Researcher: The target is a bacterial RelE/ParE family toxin from a type II toxin-antitoxin system. Its site is mostly helical, bordered by a strand, and the binder is a nanobody.

Target: MTSRVRFEDEADAEYRAAARWYEGRRTGLALEFFDAVDAAVRQIVDLPRAGAKVPRLPTSLPVRRIPVKRFPYHVVYLEESAAIRVLALAHDRRKPGYWKSRLP

Starting binder: EVQLLESGGGLVQPGGSLRLSCAASGFTFSERRMYWVRQAPGKGPEWVSTIGWNIGLRYYADSVKGRFTISRDNSKNTLYLQMNSLRAEDTAVYYCAKRDDSSSPAPLDYRGQGTLVTVSS

Computed backbone of the complex, before any changes:
Amino acid sequence: MTSRVRFEDEADAEYRAAARWYEGRRTGLALEFFDAVDAAVRQIVDLPRAGAKVPRLPTSLPVRRIPVKRFPYHVVYLEESAAIRVLALAHDRRKPGYWKSRLP
Amino acid sequence: EVQLLESGGGLVQPGGSLRLSCAASGFTFSERRMYWVRQAPGKGPEWVSTIGWNIGLRYYADSVKGRFTISRDNSKNTLYLQMNSLRAEDTAVYYCAKRDDSSSPAPLDYRGQGTLVTVSS
């Protein structure tokens, strides 16, 4: 089994940029960020429909978002039959839907 | 009791490769984020790489990105660090670690003896 959750390249880049920024603010803050993202991803794996559905998308693209606790980010994800694709780790101040170009 | 046992260190020339292993026991390895931390002589500890319980959640410090690869085998409770294109600056004792859940914020718990990597001509 390769993976139940996969970060798209752009989401992975956002994840790494955020972690680097937080570690630069305070030693060990990135570790707290990793824990918070891990908790959000575990919530998604346990309850894939728990995230708020993103409106105005085709029914074949059930994109949802769930908050990262303590940090101003959401995990934006698409549930597929065998996997969950993380499309973005979206900062709350980014333009809503900026990640839509990453949809299949 | 939590045990972390590092191995695979040694003396290599610049440009060489080593593969480090960490045998873990005393906790549910497959459910924990794991870290590699290194400490060079006369310096403070530096976390180098991390891998989450989900394989897609990896991170590398800028100093090792592109040269080091973290991996895990949950069936063997083992964490790995593949180190390629080694440089003198990579000389350090390498430890595997997990977060210590007994406090908040939880510090890294690297209780093993570590494994020495020496990169020298």

Modeller: Every structure and outcome here is a computed view of the interface, with no laboratory measurement behind it. Numbering runs sequentially along each chain, without an antibody scheme.

Researcher: Binder Pro105, in CDR3, rests against target Glu32. Is predicted binding worse or better with P105V?

Modeller: Much worse. Valine only grazes target Glu32 and Arg70. Binder Tyr35 gains a hydrogen bond to target Asp35, but binder Asn54 and Leu108 lose their packing. Proline's rigidity may support the loop.

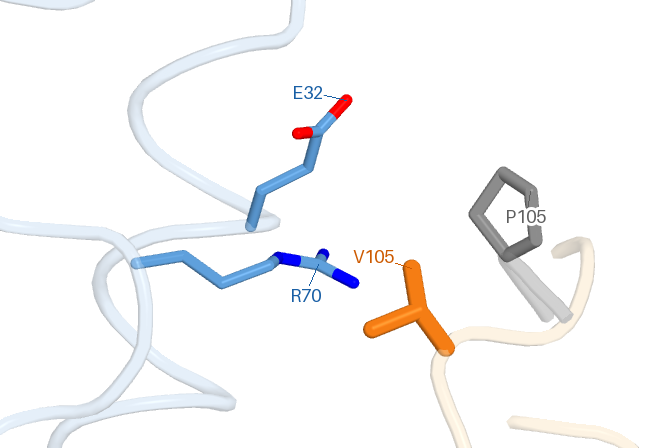
P105V near target Glu32 and Arg70, with the old binder overlaid on the new pose: old side chain gray, new orange, target residues blue. Throughout, dashed lines are the polar contacts of just the one model drawn; only those that persist from model to model count as bonds in the text.

Researcher: In CDR1, Arg33 hydrogen-bonds to target Tyr15, touches Phe34 and salt-bridges Asp38. In CDR2, Asn54 touches target Val5. Would R33Y/N54H strengthen the modelled grip?

Modeller: No, it weakens greatly, and no reliable pose emerges. Losing the salt bridge is a plausible cause, though the two mutations aren't separated.

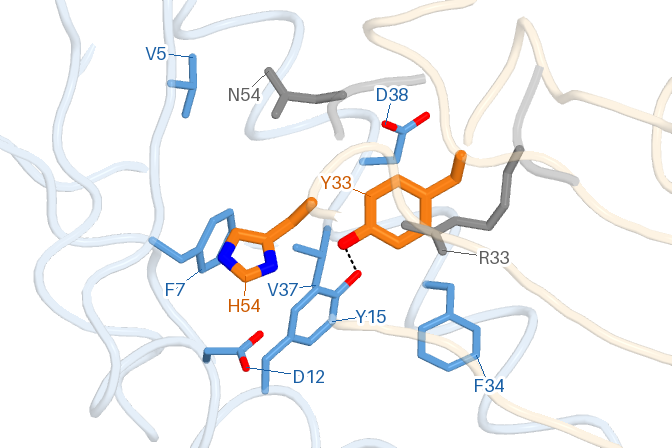
R33Y/N54H with target Val5, Tyr15, Phe34 and Asp38.

Researcher: Binder Gly52 and Ala106 make no steady target contact. Does G52S/A106Y disrupt predicted association?

Modeller: No, it promotes it, and this variant becomes the baseline, the design carried forward. The serine brushes target Asp38, the tyrosine finds no steady partner, and binder Asn54 leaves target Val5. These contacts don't explain the gain.

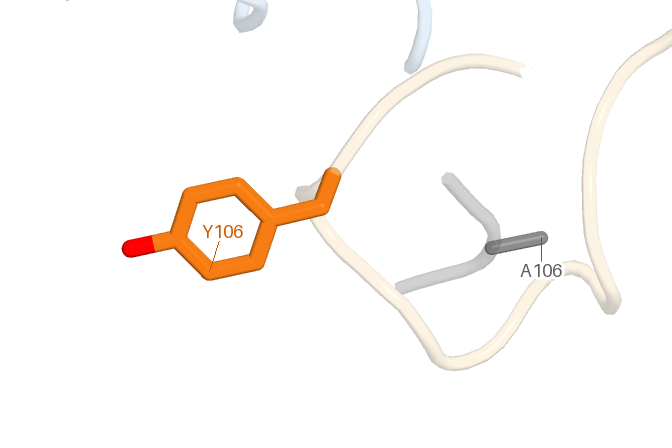
A106Y, with the old binder overlaid on the new pose.

Researcher: Binder Glu31 has a backbone hydrogen bond with target Arg42, while binder Arg99 lies against target Leu31 and salt-bridges Asp35. Is binding worse or better with E31D/R99I?

Modeller: Far worse, by prediction. Aspartate keeps the hydrogen bond, but isoleucine holds neither of arginine's contacts, making it the likelier cause.

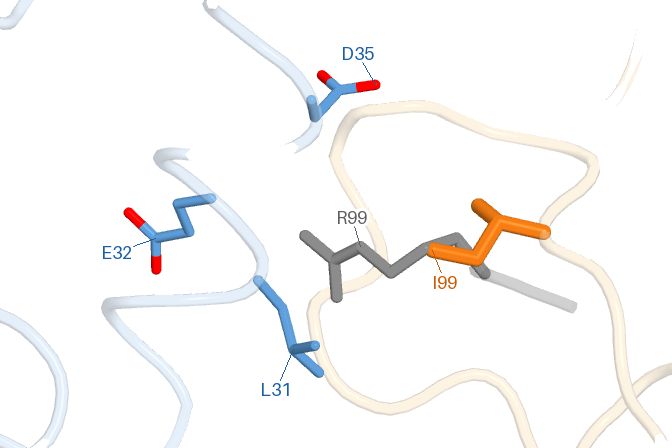
R99I with target Leu31, Glu32 and Asp35.

Researcher: Leu57, in CDR2, sits against target Phe7 and Tyr15. Would L57M tighten the predicted grip?

Modeller: No, it loosens sharply. Methionine touches the same rings, so the contacts offer no explanation. Perhaps leucine's branched, less flexible shape fits better.

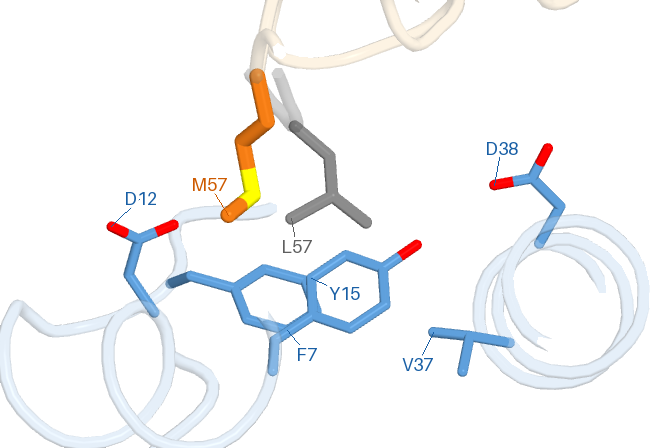
L57M with target Phe7 and Tyr15.

Researcher: Binder Thr50 touches target Phe34. Does T50I/L57V, which also shortens that leucine, disrupt modelled association?

Modeller: Yes, severely, leaving no dependable pose. Isoleucine might crowd target Phe34, or valine might fall short of Phe7 and Tyr15.

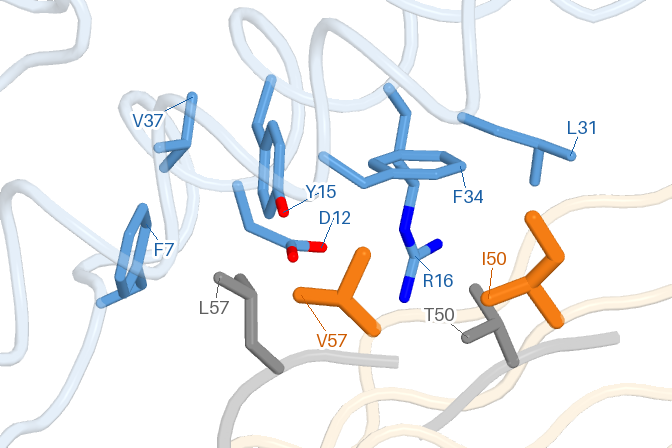
T50I/L57V with target Phe7, Tyr15 and Phe34.

Researcher: R33I/T50V replaces two binder residues touching target Phe34, including the partner of Tyr15 and Asp38. Is expected binding worse or better?

Modeller: Much worse. Both replacements touch target Phe34, and isoleucine reaches Asp38 but cannot pair with its charge. The pose shifts, adding hydrogen bonds from binder Tyr35 and Trp53 but bringing binder Arg32 near target Arg42. The lost polar bonds and that repulsion may outweigh the additions.

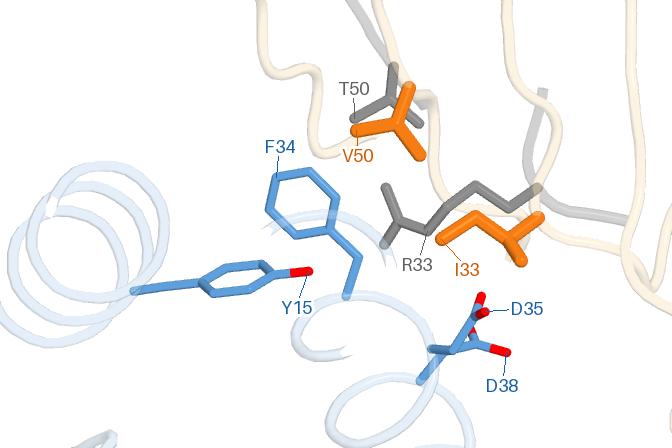
R33I/T50V with target Tyr15, Phe34 and Asp38.

Researcher: Binder Tyr59 lies against target Arg16, Ala19 and Phe34. Would L57N/Y59D, also replacing the leucine on target Phe7 and Tyr15, strengthen the computed grip?

Modeller: No, it weakens greatly. Aspartate salt-bridges target Arg16, but tyrosine's packing disappears, asparagine loses target Phe7, and framework Trp47 loses target Glu23 and Leu31. One charge pair apparently cannot replace so much packing.

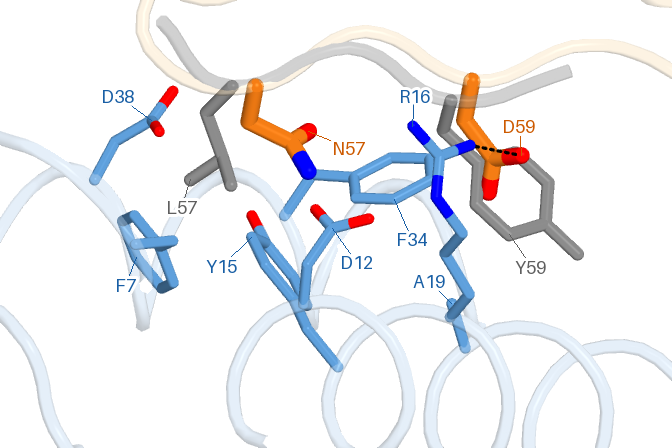
L57N/Y59D with target Phe7, Tyr15, Arg16 and Phe34.

Researcher: Binder Ile55 and Asp100 have no steady target partners. Does I55G/D100N disrupt predicted association?

Modeller: No, it improves, giving a new baseline. Neither replacement makes steady contact, but binder Pro107 now meets target Leu31, and binder Lys65 no longer sits near the like-charged target Arg20. The benefit may come indirectly, through loop shape.

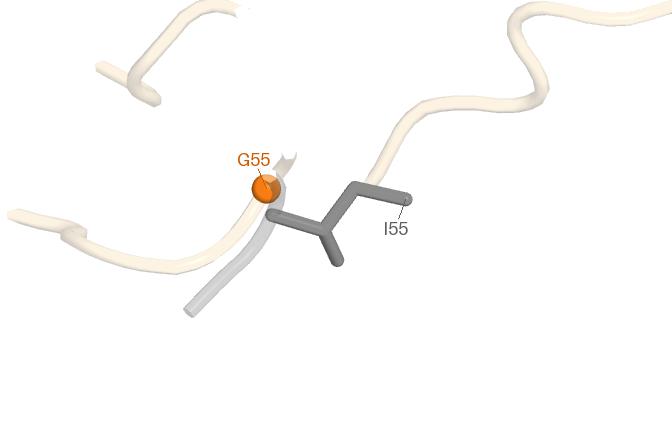
I55G in the binder.

Researcher: What about R99I alone, removing the arginine on target Leu31 and Asp35: worse or better?

Modeller: Predicted binding is far worse. Isoleucine keeps target Leu31 but loses the salt bridge, and binder Trp47 slips off target Glu23. Hydrophobic contact alone seems insufficient here.

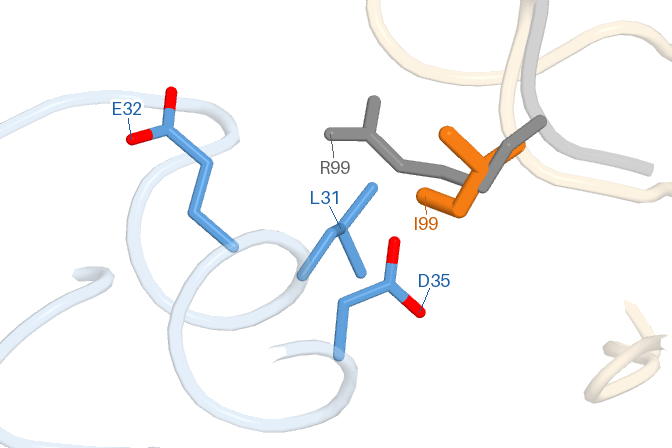
R99I with target Leu31 and Asp35.

Researcher: Would R33V, replacing the arginine that links target Tyr15, Phe34 and Asp38, strengthen the modelled grip?

Modeller: No, it weakens drastically, and the binder's placement becomes uncertain. Valine probably lacks the reach and charge this position needs.

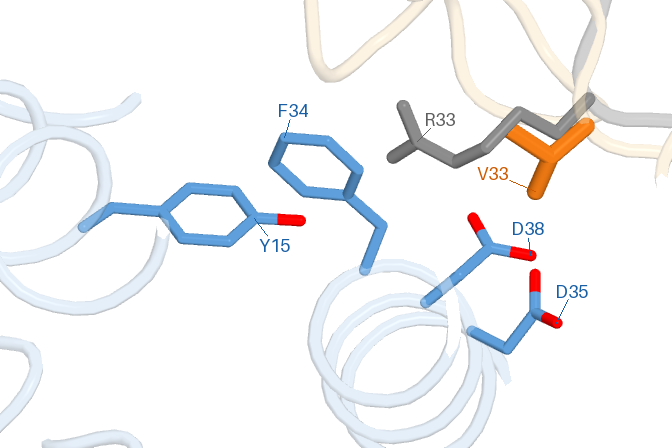
R33V with target Tyr15, Phe34 and Asp38.

Researcher: Trp53, in CDR2, covers target Asp38, Val41 and Arg42. Does W53S/L57V, also trimming the leucine on target Phe7 and Tyr15, disrupt predicted association?

Modeller: Yes, severely, with no trustworthy pose. Shrinking both side chains presumably removes too much packing surface.

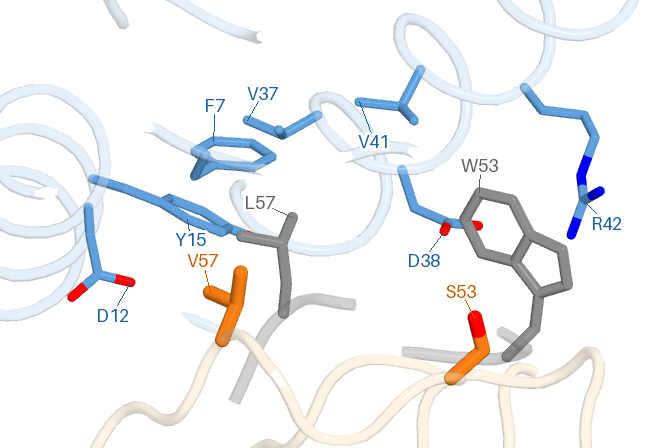
W53S/L57V with target Phe7, Tyr15, Val41 and Arg42.

Researcher: Binder Arg99 and Pro107 both touch target Leu31, and the arginine pairs with Asp35. Is computed binding worse or better with R99F/P107I?

Modeller: Much worse, and the pose is unresolved. Phenylalanine cannot form the salt bridge, and losing proline may also loosen CDR3.

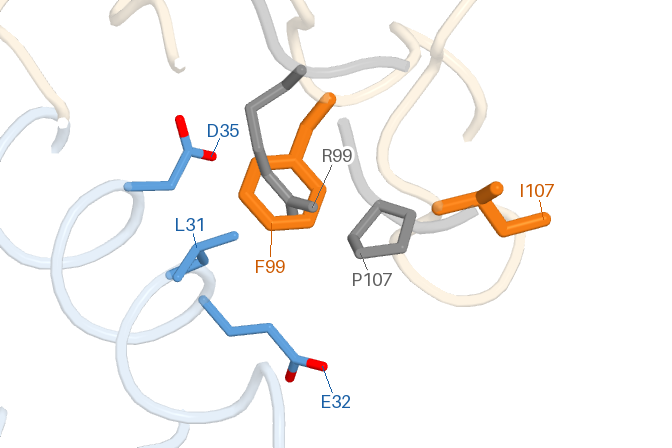
R99F/P107I with target Leu31, Glu32 and Asp35.

Researcher: W53Y swaps the tryptophan over target Asp38, Val41 and Arg42 for another aromatic. Would it strengthen the predicted grip?

Modeller: No, it weakens greatly. Tyrosine only skims target Val41, Arg42 and Val45, suggesting that this stretch of helix needs tryptophan's broader double ring.

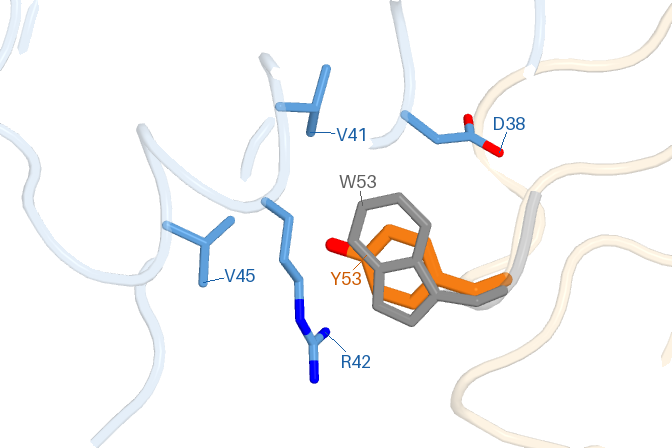
W53Y with target Asp38, Val41, Arg42 and Val45.

Researcher: Gly56, in CDR2, just brushes target Ser3. Does G56H disrupt modelled association?

Modeller: Yes, plainly, though less severely. Histidine adds a hydrogen bond to the backbone of target Val5, so the contacts don't account for the decline. Accommodating a bulky polar ring may cost more than the bond returns.

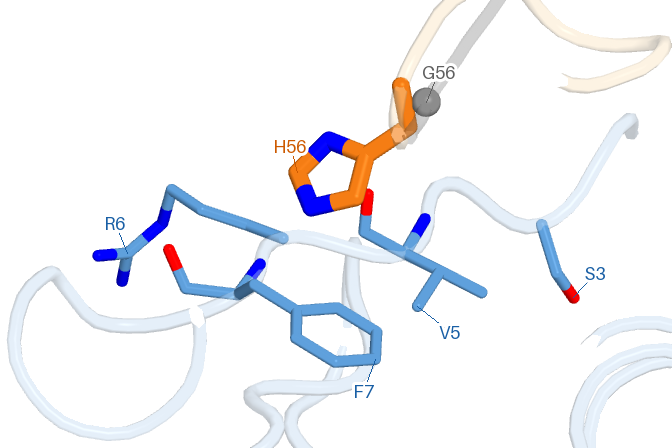
G56H with target Ser3, Val5 and Phe7.

Researcher: Binder Leu108 touches target Leu31. Is expected binding worse or better with R33L/L108T, which also replaces the arginine on target Tyr15, Phe34 and Asp38?

Modeller: Far worse, with no credible placement. That fits the other losses of binder Arg33, though threonine may contribute.

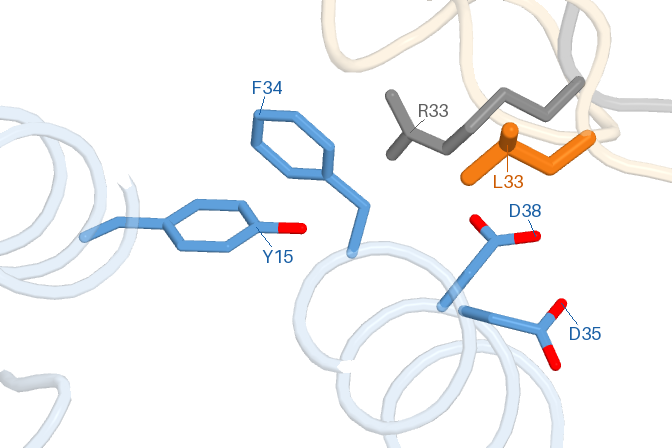
R33L with target Tyr15, Phe34 and Asp38.

Researcher: Would G56V, at the glycine grazing target Ser3, strengthen the predicted grip?

Modeller: Yes, it does, and this becomes the baseline. Valine settles against target Phe7 on the strand. A compact hydrophobic side chain seems to suit that spot better than histidine.

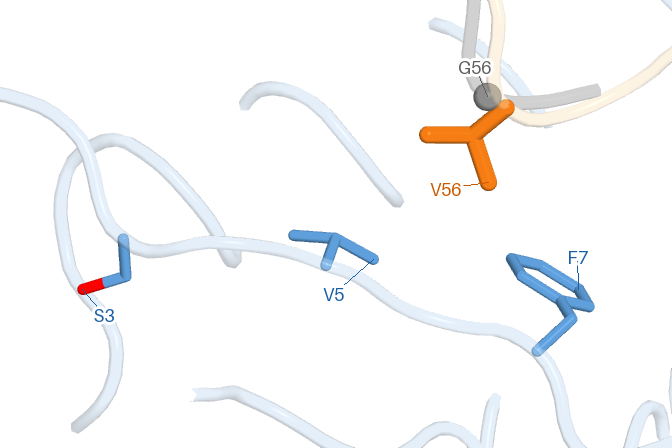
G56V with target Ser3, Val5 and Phe7.

Researcher: W53M/R99Y replaces the tryptophan on target Asp38, Val41 and Arg42, and the arginine on target Leu31 and Asp35. Does it disrupt computed association?

Modeller: Yes, severely, leaving no reliable pose. Losing the broad ring and the salt bridge could both matter.

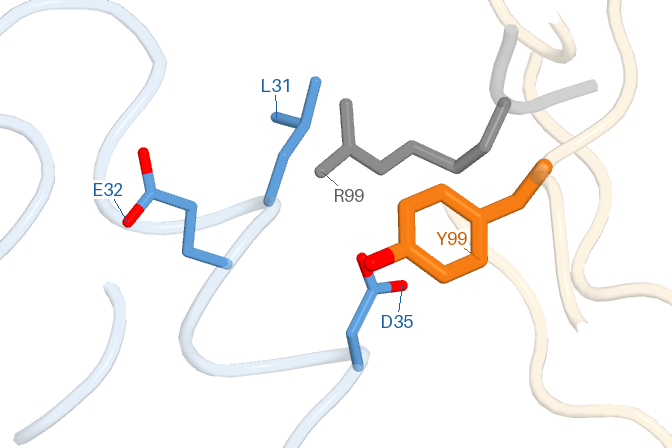
R99Y overlaid on the earlier design's pose, with target Leu31, Glu32 and Asp35.

Researcher: Is predicted binding worse or better with W53E, at that same tryptophan?

Modeller: Much worse, again without a settled pose. Glutamate gives up the ring and may repel target Asp38.

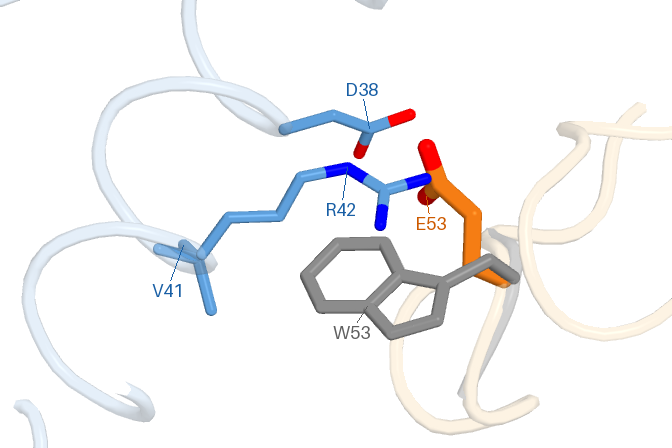
W53E overlaid on the earlier design's pose, with target Asp38, Val41 and Arg42.

Researcher: Which design comes out best?

Modeller: The one carrying G52S/A106Y, I55G/D100N and G56V. It is predicted to bind far better than the start, with a confidently modelled interface.

Final binder: EVQLLESGGGLVQPGGSLRLSCAASGFTFSERRMYWVRQAPGKGPEWVSTISWNGVLRYYADSVKGRFTISRDNSKNTLYLQMNSLRAEDTAVYYCAKRNDSSSPYPLDYRGQGTLVTVSS

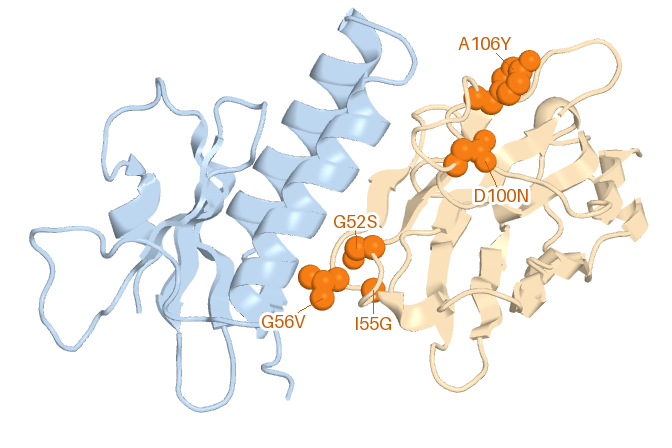
The final complex, with the target pale blue, the binder pale orange and side chains that differ from the start as orange spheres.

Researcher: What does this target want from a binder?

Modeller: The predictions favor hydrophobic packing flanked by charge pairs. Binder Tyr35, Trp47, Thr50, Pro107 and Leu108 cover the patch formed by target Leu31 and Phe34, while binder Arg33, Arg99 and Asp62 pair with target Asp38, Asp35 and Arg20, respectively. In CDR2, they favor broad Trp53 over target Val41 and Arg42, aromatic Tyr59 along target Arg16 and Ala19, and branched Val56 and Leu57 against target Phe7.

They disfavor trading either arginine for a hydrophobic residue, shrinking or charging binder Trp53, and replacing binder Leu57 or Pro105. The predicted gains all come from positions that previously made little or no target contact, with the central side chains left intact.